The target is a DUF2490 domain-containing protein from Bacteroidota.

Target sequence: MKKILFLFLVVHSLLLHAQDDYISWSSFQLQTDLTDKSVLSVKPIFRHNENLSRYQNMSVDIIFKQNLGKGWSGQLLSRSWFIPDSDYRHFIFFDIANTLGKNQTKVTNRLRYHWAFEIAGNTDLDFFRWATNISFFNKKKLRPYVTIEPWLRADGIYQFQLIRYEPGIKWIFNEKLSLDFQYRIEKTINREPDNQVNVFVINLLYKI

Starting minibinder: SRLSRYERYVIRYLSRYDPRSYRKYLRHYDRLYRSYQRARRSRSRSSRSRRRQLRRYERRMDSTYESMGLFYQDQLA

Here is the predicted structure of the unmutated complex.
């Protein structure tokens, strides 16, 4: 535990020092099995920029995942952001995913309905998001992956408006503890002007 | 207008917490505004053609504020 926590802090610190103007998401996920097919997690997320010198906001995510068999799963995710001097921001995500795998390589396709609500001046913004994840060396403790996720606006115009590219790596320490590190490139498309943000994402998962 | 209130909220947030994006959106808006002013003063087009061009620039300026709001919201999801 102490060595893993230290590595988490060191990796987070080194990555933030290497960037000029990046955002970071740092999280700790507590996970428990409700049944042999159901998992519940609570995940606080802290968002910063400028080498951790500027706290932006935090979320509490509540995540329920159901194994549906034959590689299928469903997920319900509630995300509630607490933003200083601002409105509260809430999201509900409804997910269905399928994982296919040969030996050490797995491919997961996830379809997400993204519902944003109680957001001032932007209440009609919903997305369908399609994430394809390819992960490698899935019998090893160190599992690199890549995810690509286009976002389709679902509330009128049905136009792709964002793509996330997420190379990352998962480090499995034991049956209860893992660290996930991801570099997220988030690009807007079909907007004026188009924009990009780069995000370092780190998550420490502890299974109760 | 609702766009104006939403725009003020997003501007306040971005100017404080993401000044690079704030400046990018402001520069784009200012570029469009200068183009709008040039088009308004131009005498090389008919009145109907000029009105269409001005409406197009107005829509693009409004779209810039909308894009700024969406950019902020997308980062949280």
């Amino acid at each position: 535990m102490k060595k893993i926590l230290f590595l988490f802090l060191v990796v987070h610190s080194l990555l933030l020092h290497a960037q000029d103007d990046y955002i970071s998401w740092s999280s700790f996920q507590l996970q428990t099995d409700l049944t042999d097919k159901s998992v519940l997690s609570v995940k606080p997320i802290f968002r910063h920029n400028e080498n951790l010198s500027r706290y932006q906001n935090m979320s509490v995510d509540i995540i329920f995942k159901q194994n549906l068999g034959k590689g299928w799963s469903g997920q319900l995710l509630s995300r509630s952001w607490f933003i200083p001097d601002s409105d509260y921001r809430h999201f509900i995500f409804f997910d269905i995913a399928n994982t296919l795998g040969k030996n050490q390589t797995k491919v997961t396709n996830r379809l997400r309905y993204h519902w944003a609500f109680e957001i001032a001046g932007n209440t009609d913004l919903d997305f369908f998001r399609w994430a394809t994840n390819i992960s490698f060396f899935n019998k090893k403790k160190l599992r690199p992956y890549v995810t690509i996720e286009p976002w389709l606006r679902a509330d009128g115009i049905y136009q792709f408006q964002l793509i996330r590219y997420e190379p990352g790596i998962k480090w499995i320490f034991n049956e209860k503890l893992s660290l996930d590190f991801q570099y997220r490139i988030e690009k807007t498309i079909n907007r004026e002007p188009d924009n990009q943000v780069n995000v370092f994402v780190i998550n420490l998962l502890y299974k109760i | 207008s609702r766009l104006s209130r939403y725009e003020r909220y997003v501007i306040r947030y971005l100017s404080r917490y993401d000044p690079r994006s704030y400046r990018k959106y402001l520069r784009h808006y200012d570029r469009l505004y200068r183009s709008y002013q040039r088009a308004r003063r131009s005498r090389s087009r008919s009145s109907r053609s000029r009105r269409r061009q001005l409406r197009r620039y107005e829509r693009r300026m409004d779209s810039t504020y909308e894009s700024m709001g969406l950019f902020y919201q997308d980062q949280l999801a």

Every structure here is computed, and every statement about binding is inferred from those structures rather than measured.

Round 1 changes the binder's tyrosine 6 to glutamine, replacing a first-helix ring that rests on the target's Ala120. Predicted binding holds level, and the parent stays. Gln6 hydrogen-bonds to target Asp124, perhaps trading one modest contact for another.

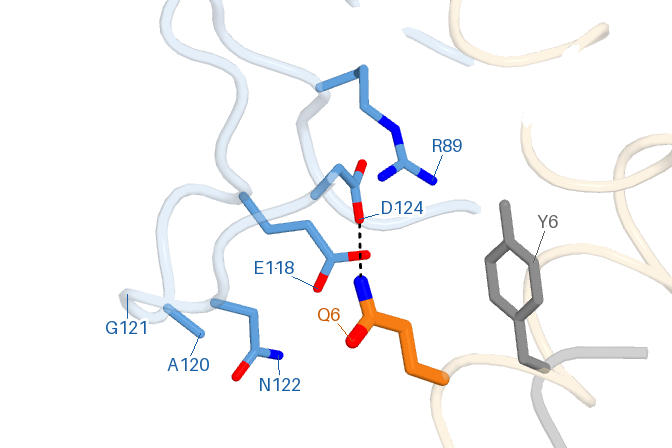
Tyrosine 6 to glutamine near Ala120 and Asp124, with the old side chain gray, the new one orange and target residues blue. These views use one predicted model apiece and draw its polar contacts as dashes; the text counts only contacts that most of the models share.

Round 2 takes glutamine 75 to aspartate. In the third helix, Gln75 hydrogen-bonds to the target's Arg47 and lies against Val197. The mutation is predicted to diminish binding and is dropped. Asp75 forms a salt bridge with Arg47, but the Val197 contact goes, as does binder Tyr13's bond to Arg47. A short acid may also sit poorly near target Glu186.

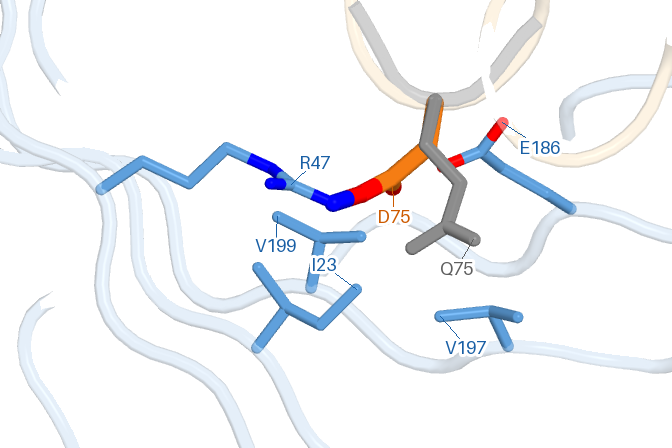
Glutamine 75 to aspartate among target Arg47, Glu186 and Val197.

Round 3 mutates arginine 12 to isoleucine, where the arginine only grazes target Asp85. Binding is predicted to be unchanged, so the parent remains. Ile12 makes no lasting contact, suggesting a peripheral position.

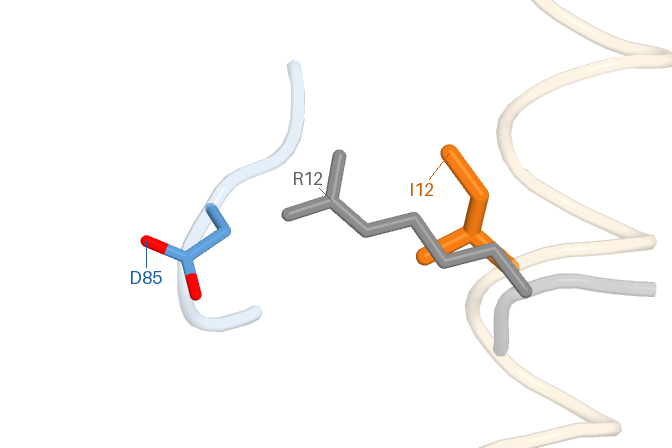
Arginine 12 to isoleucine beside target Asp85.

Round 4 pairs tyrosine 17 to phenylalanine with tyrosine 25 to glutamate. Tyr17 leans on the target's Arg54 and Gln56, with backbone hydrogen bonds to Asn49 and Gln56, while Tyr25 covers target Pro193. Together the mutations are predicted to diminish binding sharply, and both are discarded. The binder cannot be placed reliably, so the cause is open, though glutamate would poorly replace a ring against proline.

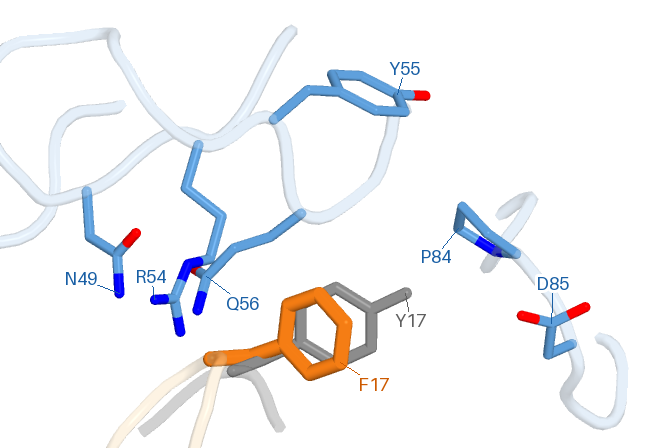
Tyrosine 17 to phenylalanine, overlaid on the parent's pose near target Asn49, Arg54 and Gln56.

Round 5 turns lysine 24 to threonine in the second helix. Lys24 touches target Pro193 and hydrogen-bonds to Asn195 and the Asp194 backbone. This is predicted to boost binding, and the variant becomes the parent. Thr24 merely brushes the loop, but the binder's Ser63 and Ser67 now settle against target Glu192 and Arg191. Removing the long, charged lysine may let the third helix seat better.

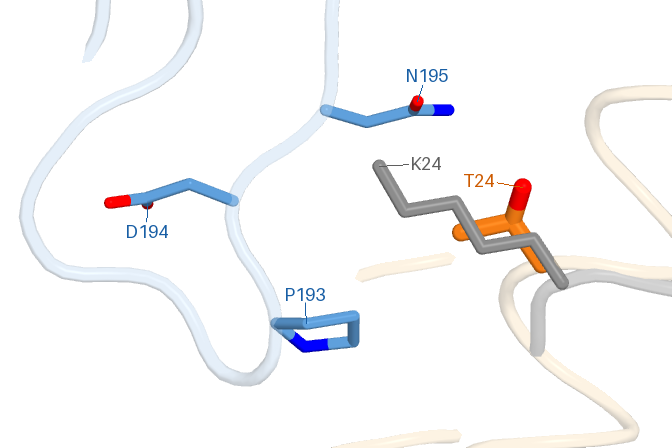
Lysine 24 to threonine by target Pro193, Asp194 and Asn195.

In round 6, the mutation is arginine 60 to histidine, at a residue that packs against and salt-bridges target Glu192. Predicted binding stays much the same, and Arg60 is retained. His60 keeps the packing and supplies a hydrogen bond, which apparently substitutes for the charge pair.

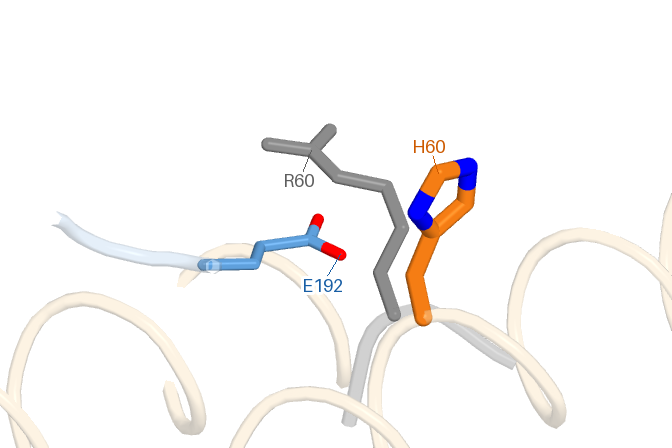
Arginine 60 to histidine facing target Glu192.

Round 7 combines tyrosine 6 to aspartate with alanine 77 to phenylalanine. In this parent, Tyr6 rests on target Arg89. The terminal Ala77 touches target Phe91 and Trp151, its backbone bonding to Arg79 and Arg129. The pair is predicted to diminish binding greatly and is rejected. Asp6 bonds to target Thr123. Phe77 reaches target Phe93 and His114, while its backbone swaps Arg129 for Arg164. The bulky ring may displace the tail, but its effect cannot be separated from the aspartate's.

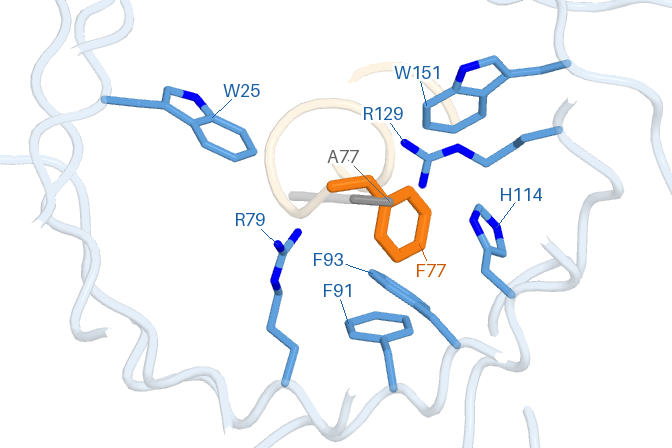
Alanine 77 to phenylalanine among target Arg79, Phe91, Phe93, His114, Arg129 and Trp151.

Round 8 switches leucine 70 to isoleucine, where the leucine lies against target Leu125 and Arg191. No real change in binding is predicted, and the parent stands. Ile70 keeps both contacts, so the branching seems unimportant.

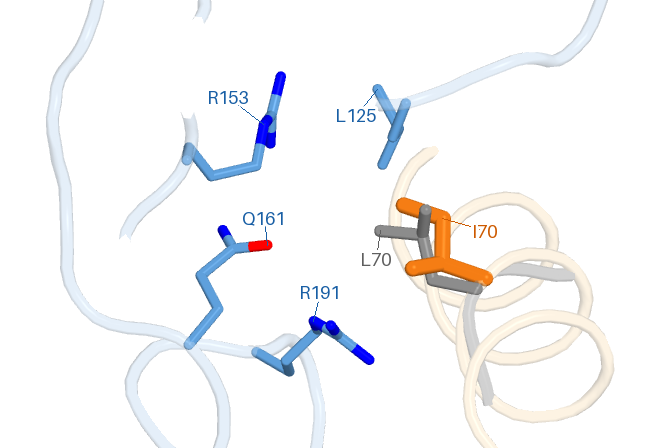
Leucine 70 to isoleucine near target Leu125 and Arg191.

Round 9 brings histidine 28 to arginine and phenylalanine 71 to glutamate. His28 hydrogen-bonds to target Glu192 and packs against it and Pro193; Phe71 covers target Asn195 and Val197. Binding is predicted to diminish steeply, and neither mutation is kept. No dependable pose emerges. Two close-packed rings give way to flexible charges, and either loss could be responsible.

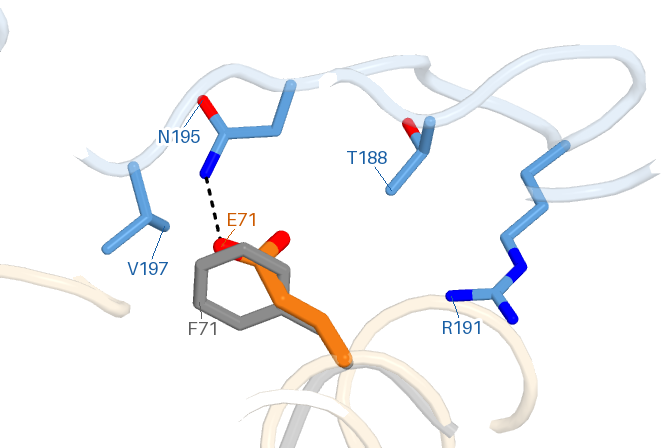
Phenylalanine 71 to glutamate near target Asn195 and Val197.

Round 10 makes two mutations, aspartate 18 to glutamate and glutamine 73 to aspartate. Asp18, in a binder loop, skims target Ile23 and Asn49, and Gln73 skims target Phe91, Ala116 and Leu125. The combination is predicted to diminish binding, leaving the parent in place. Glu18 bonds to target Asn49 and Gln56, and Asp73 pairs with Arg89. However, binder Arg5 and Tyr9 lose contacts, so a shift of the first helix may outweigh the gains.

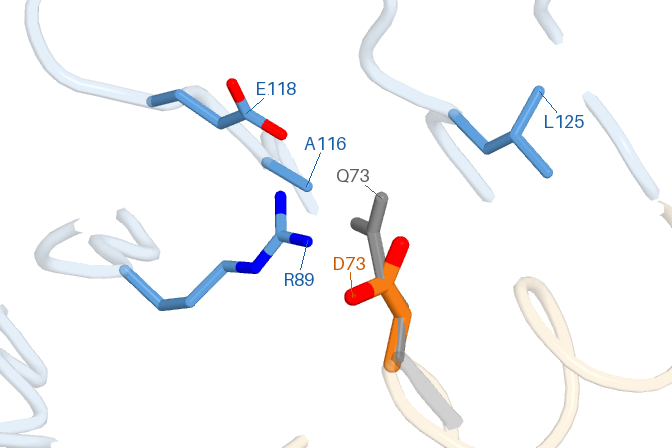
Glutamine 73 to aspartate near target Arg89, Ala116 and Leu125.

Round 11 tries histidine 28 to lysine alone, replacing the ring that holds target Glu192 and Pro193. The mutation is predicted to diminish binding severely, so His28 stays. Despite its complementary charge, Lys28 keeps only the Pro193 contact, and binder Arg60 stops packing on Glu192. The site seems to need histidine's compact shape and hydrogen-bond geometry, which also fits the arginine variant in round 9.

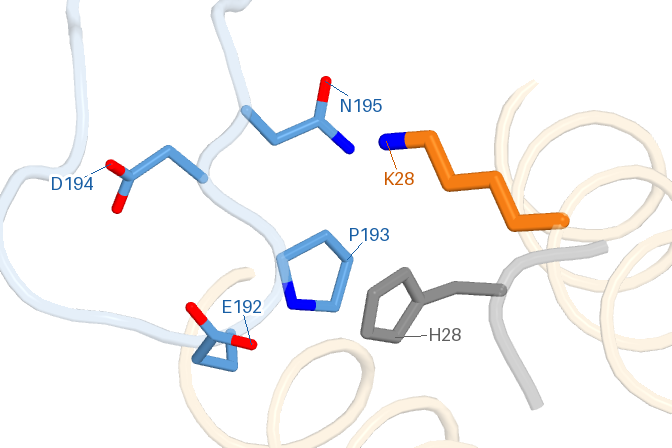
Histidine 28 to lysine beside target Glu192 and Pro193.

Round 12 joins tyrosine 13 to glutamate with leucine 76 to valine. Tyr13 hydrogen-bonds to target Arg47, and Leu76 nestles among target Arg47, Trp81, Arg89 and Phe91. These mutations are predicted to diminish binding and are set aside. Glu13 bonds to target Ser86 instead, while Val76 loses Arg89 and the backbone bond to Trp81. Shortening either side chain could explain the decline.

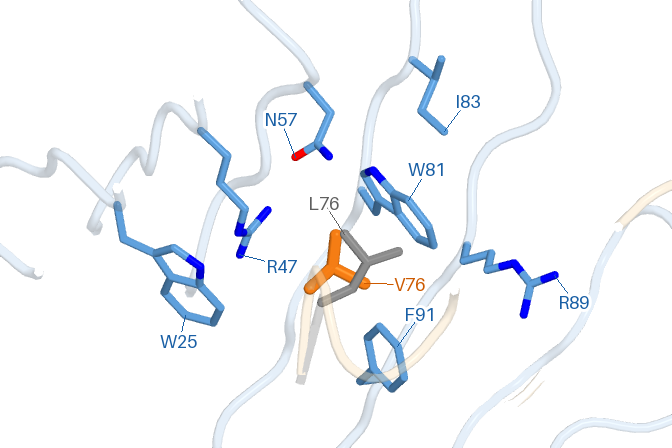
Leucine 76 to valine among target Arg47, Trp81, Arg89 and Phe91.

Round 13 takes alanine 77 to leucine, where the methyl group meets target Phe91 and Trp151. The prediction is for similar binding, and the parent is kept. Leu77 adds target Phe93 and His114 while preserving the backbone bonds to Arg79 and Arg129. There appears to be spare room here, but little reward for filling it.

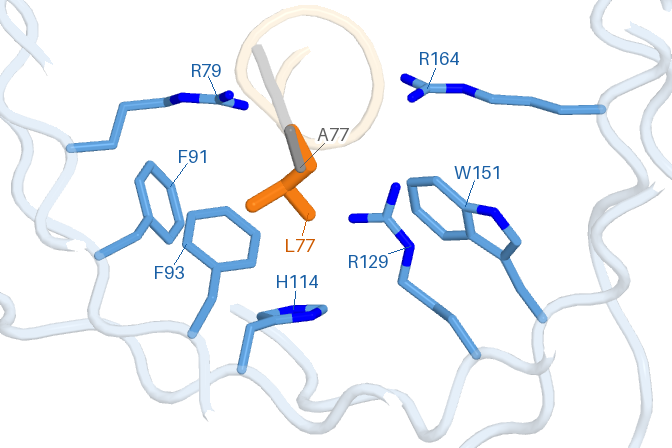
Alanine 77 to leucine among target Phe91, Phe93, His114 and Trp151.

Round 14 couples serine 21 to glutamate with glutamine 75 to alanine. Ser21 hydrogen-bonds to target Asn195, and Gln75 to target Arg47. Predicted binding diminishes, so both are left behind. Glu21 keeps its bond, whereas Ala75 hardly reaches target Trp25 and Arg47. The vacated space or the added charge may be to blame.

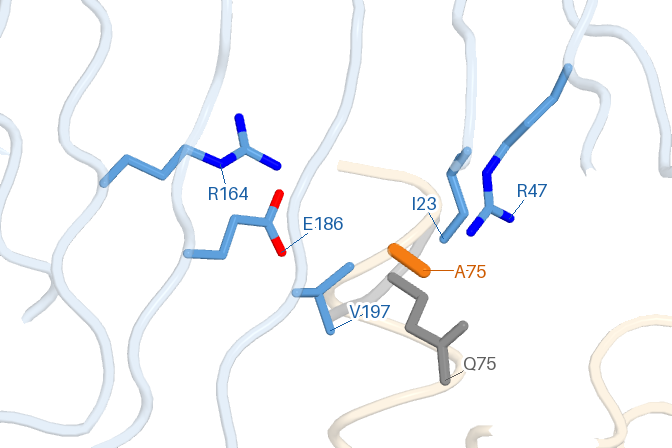
Glutamine 75 to alanine near target Arg47 and Glu186.

Round 15 changes glutamine 75 to methionine, again replacing a partner of target Arg47. Binding is predicted to hold steady, and the parent carries on. Met75 lightly touches target Ile23, Trp25, Arg47 and Glu186. Set beside aspartate and alanine, this suggests that a long, neutral side chain matters more than the hydrogen bond.

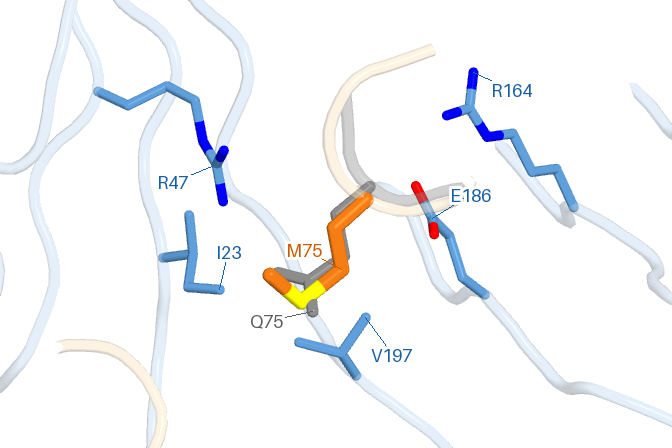
Glutamine 75 to methionine near target Ile23, Arg47 and Glu186.

Round 16 introduces aspartate 18 to histidine and threonine 24 to histidine. Asp18 has only glancing contact with target Ile23 and Asn49, as does Thr24 with target Pro193 and Asn195. The pair is predicted to boost binding and forms the new parent. His18 packs against target Asp21 and Ile23 and hydrogen-bonds to Asp21 and Arg47. His24 lies on Pro193 and Asn195 and bonds to the Asp194 backbone, recovering lysine's contacts without its full charge. Both rings plausibly help, though their shares are unknown.

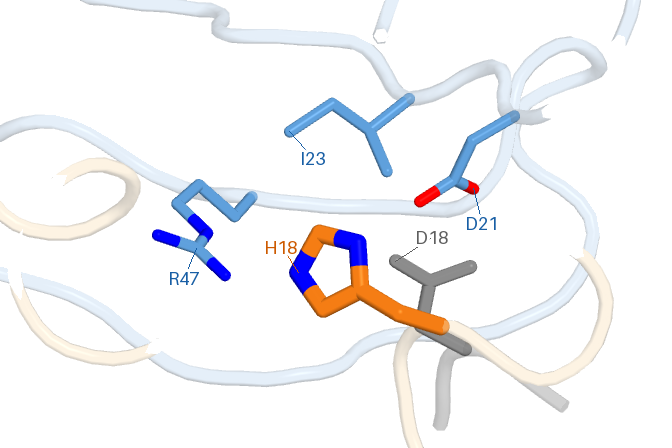
Aspartate 18 to histidine beside target Asp21, Ile23 and Arg47.

Round 17 tests tyrosine 6 to histidine with leucine 70 to glutamate. Tyr6 now just grazes target Asn122 and Asp124, and Leu70 rests on target Leu125 and Arg191. Predicted binding is essentially unmoved, and neither is adopted. His6 bonds to Asn122, while Glu70 keeps the packing and adds salt bridges to target Arg153 and Arg191. The cost of shedding water from these charges may cancel their benefit.

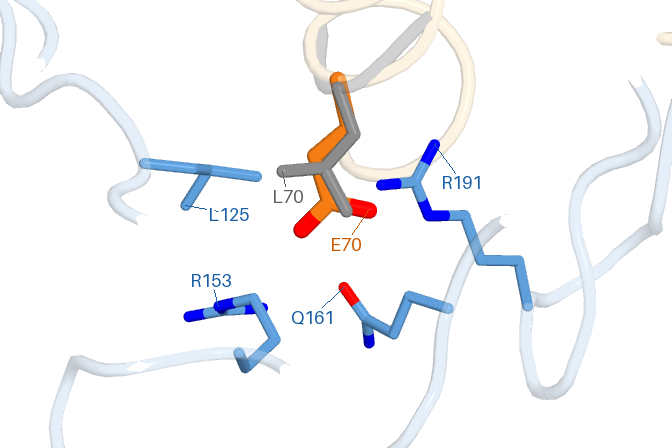
Leucine 70 to glutamate near target Leu125, Arg153 and Arg191.

The best design is the parent from round 16, which differs from the start by His18 and His24. It has a confidently modelled interface and is predicted to bind far better than the starting minibinder.

Final sequence: SRLSRYERYVIRYLSRYHPRSYRHYLRHYDRLYRSYQRARRSRSRSSRSRRRQLRRYERRMDSTYESMGLFYQDQLA

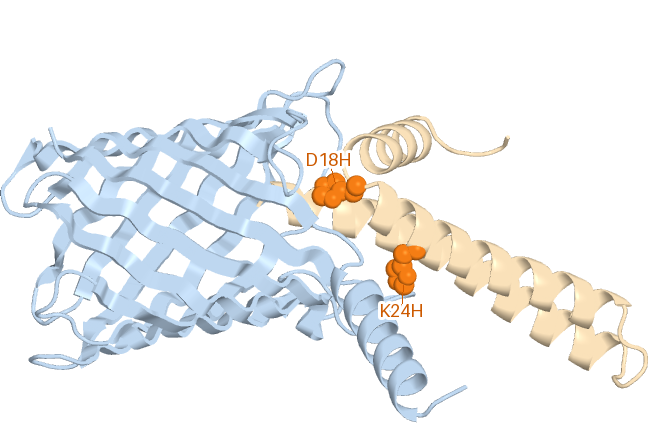
The final complex, with the target pale blue, the binder pale orange and the side chains that differ from the start as orange spheres.

Against the target's loop from Arg191 to Asn195, the predictions favor compact rings that both pack and hydrogen-bond. Binder His28 has the clearest support, with His24 and Tyr25 alongside and a hydrogen-bond donor at position 60 facing target Glu192. Near the target's Asp21 and Arg47, they favor binder His18, tested only together with His24, and a long, neutral residue at 75.

The binder's tail appears to anchor on target Trp81, Phe91 and Trp151 through Leu76 and alanine or leucine at 77, whose backbone meets target Arg79 and Arg129. Binder Tyr13, Tyr17, Tyr25, Phe71 and Leu76 look worth keeping, though each was changed only in a pair. Positions 6, 12 and 70 tolerate some variety. The predictions disfavor lysine at 24 or 28, aspartate at 75, and adding acids simply because the target offers arginines: no variant with a new acidic residue is predicted to boost binding.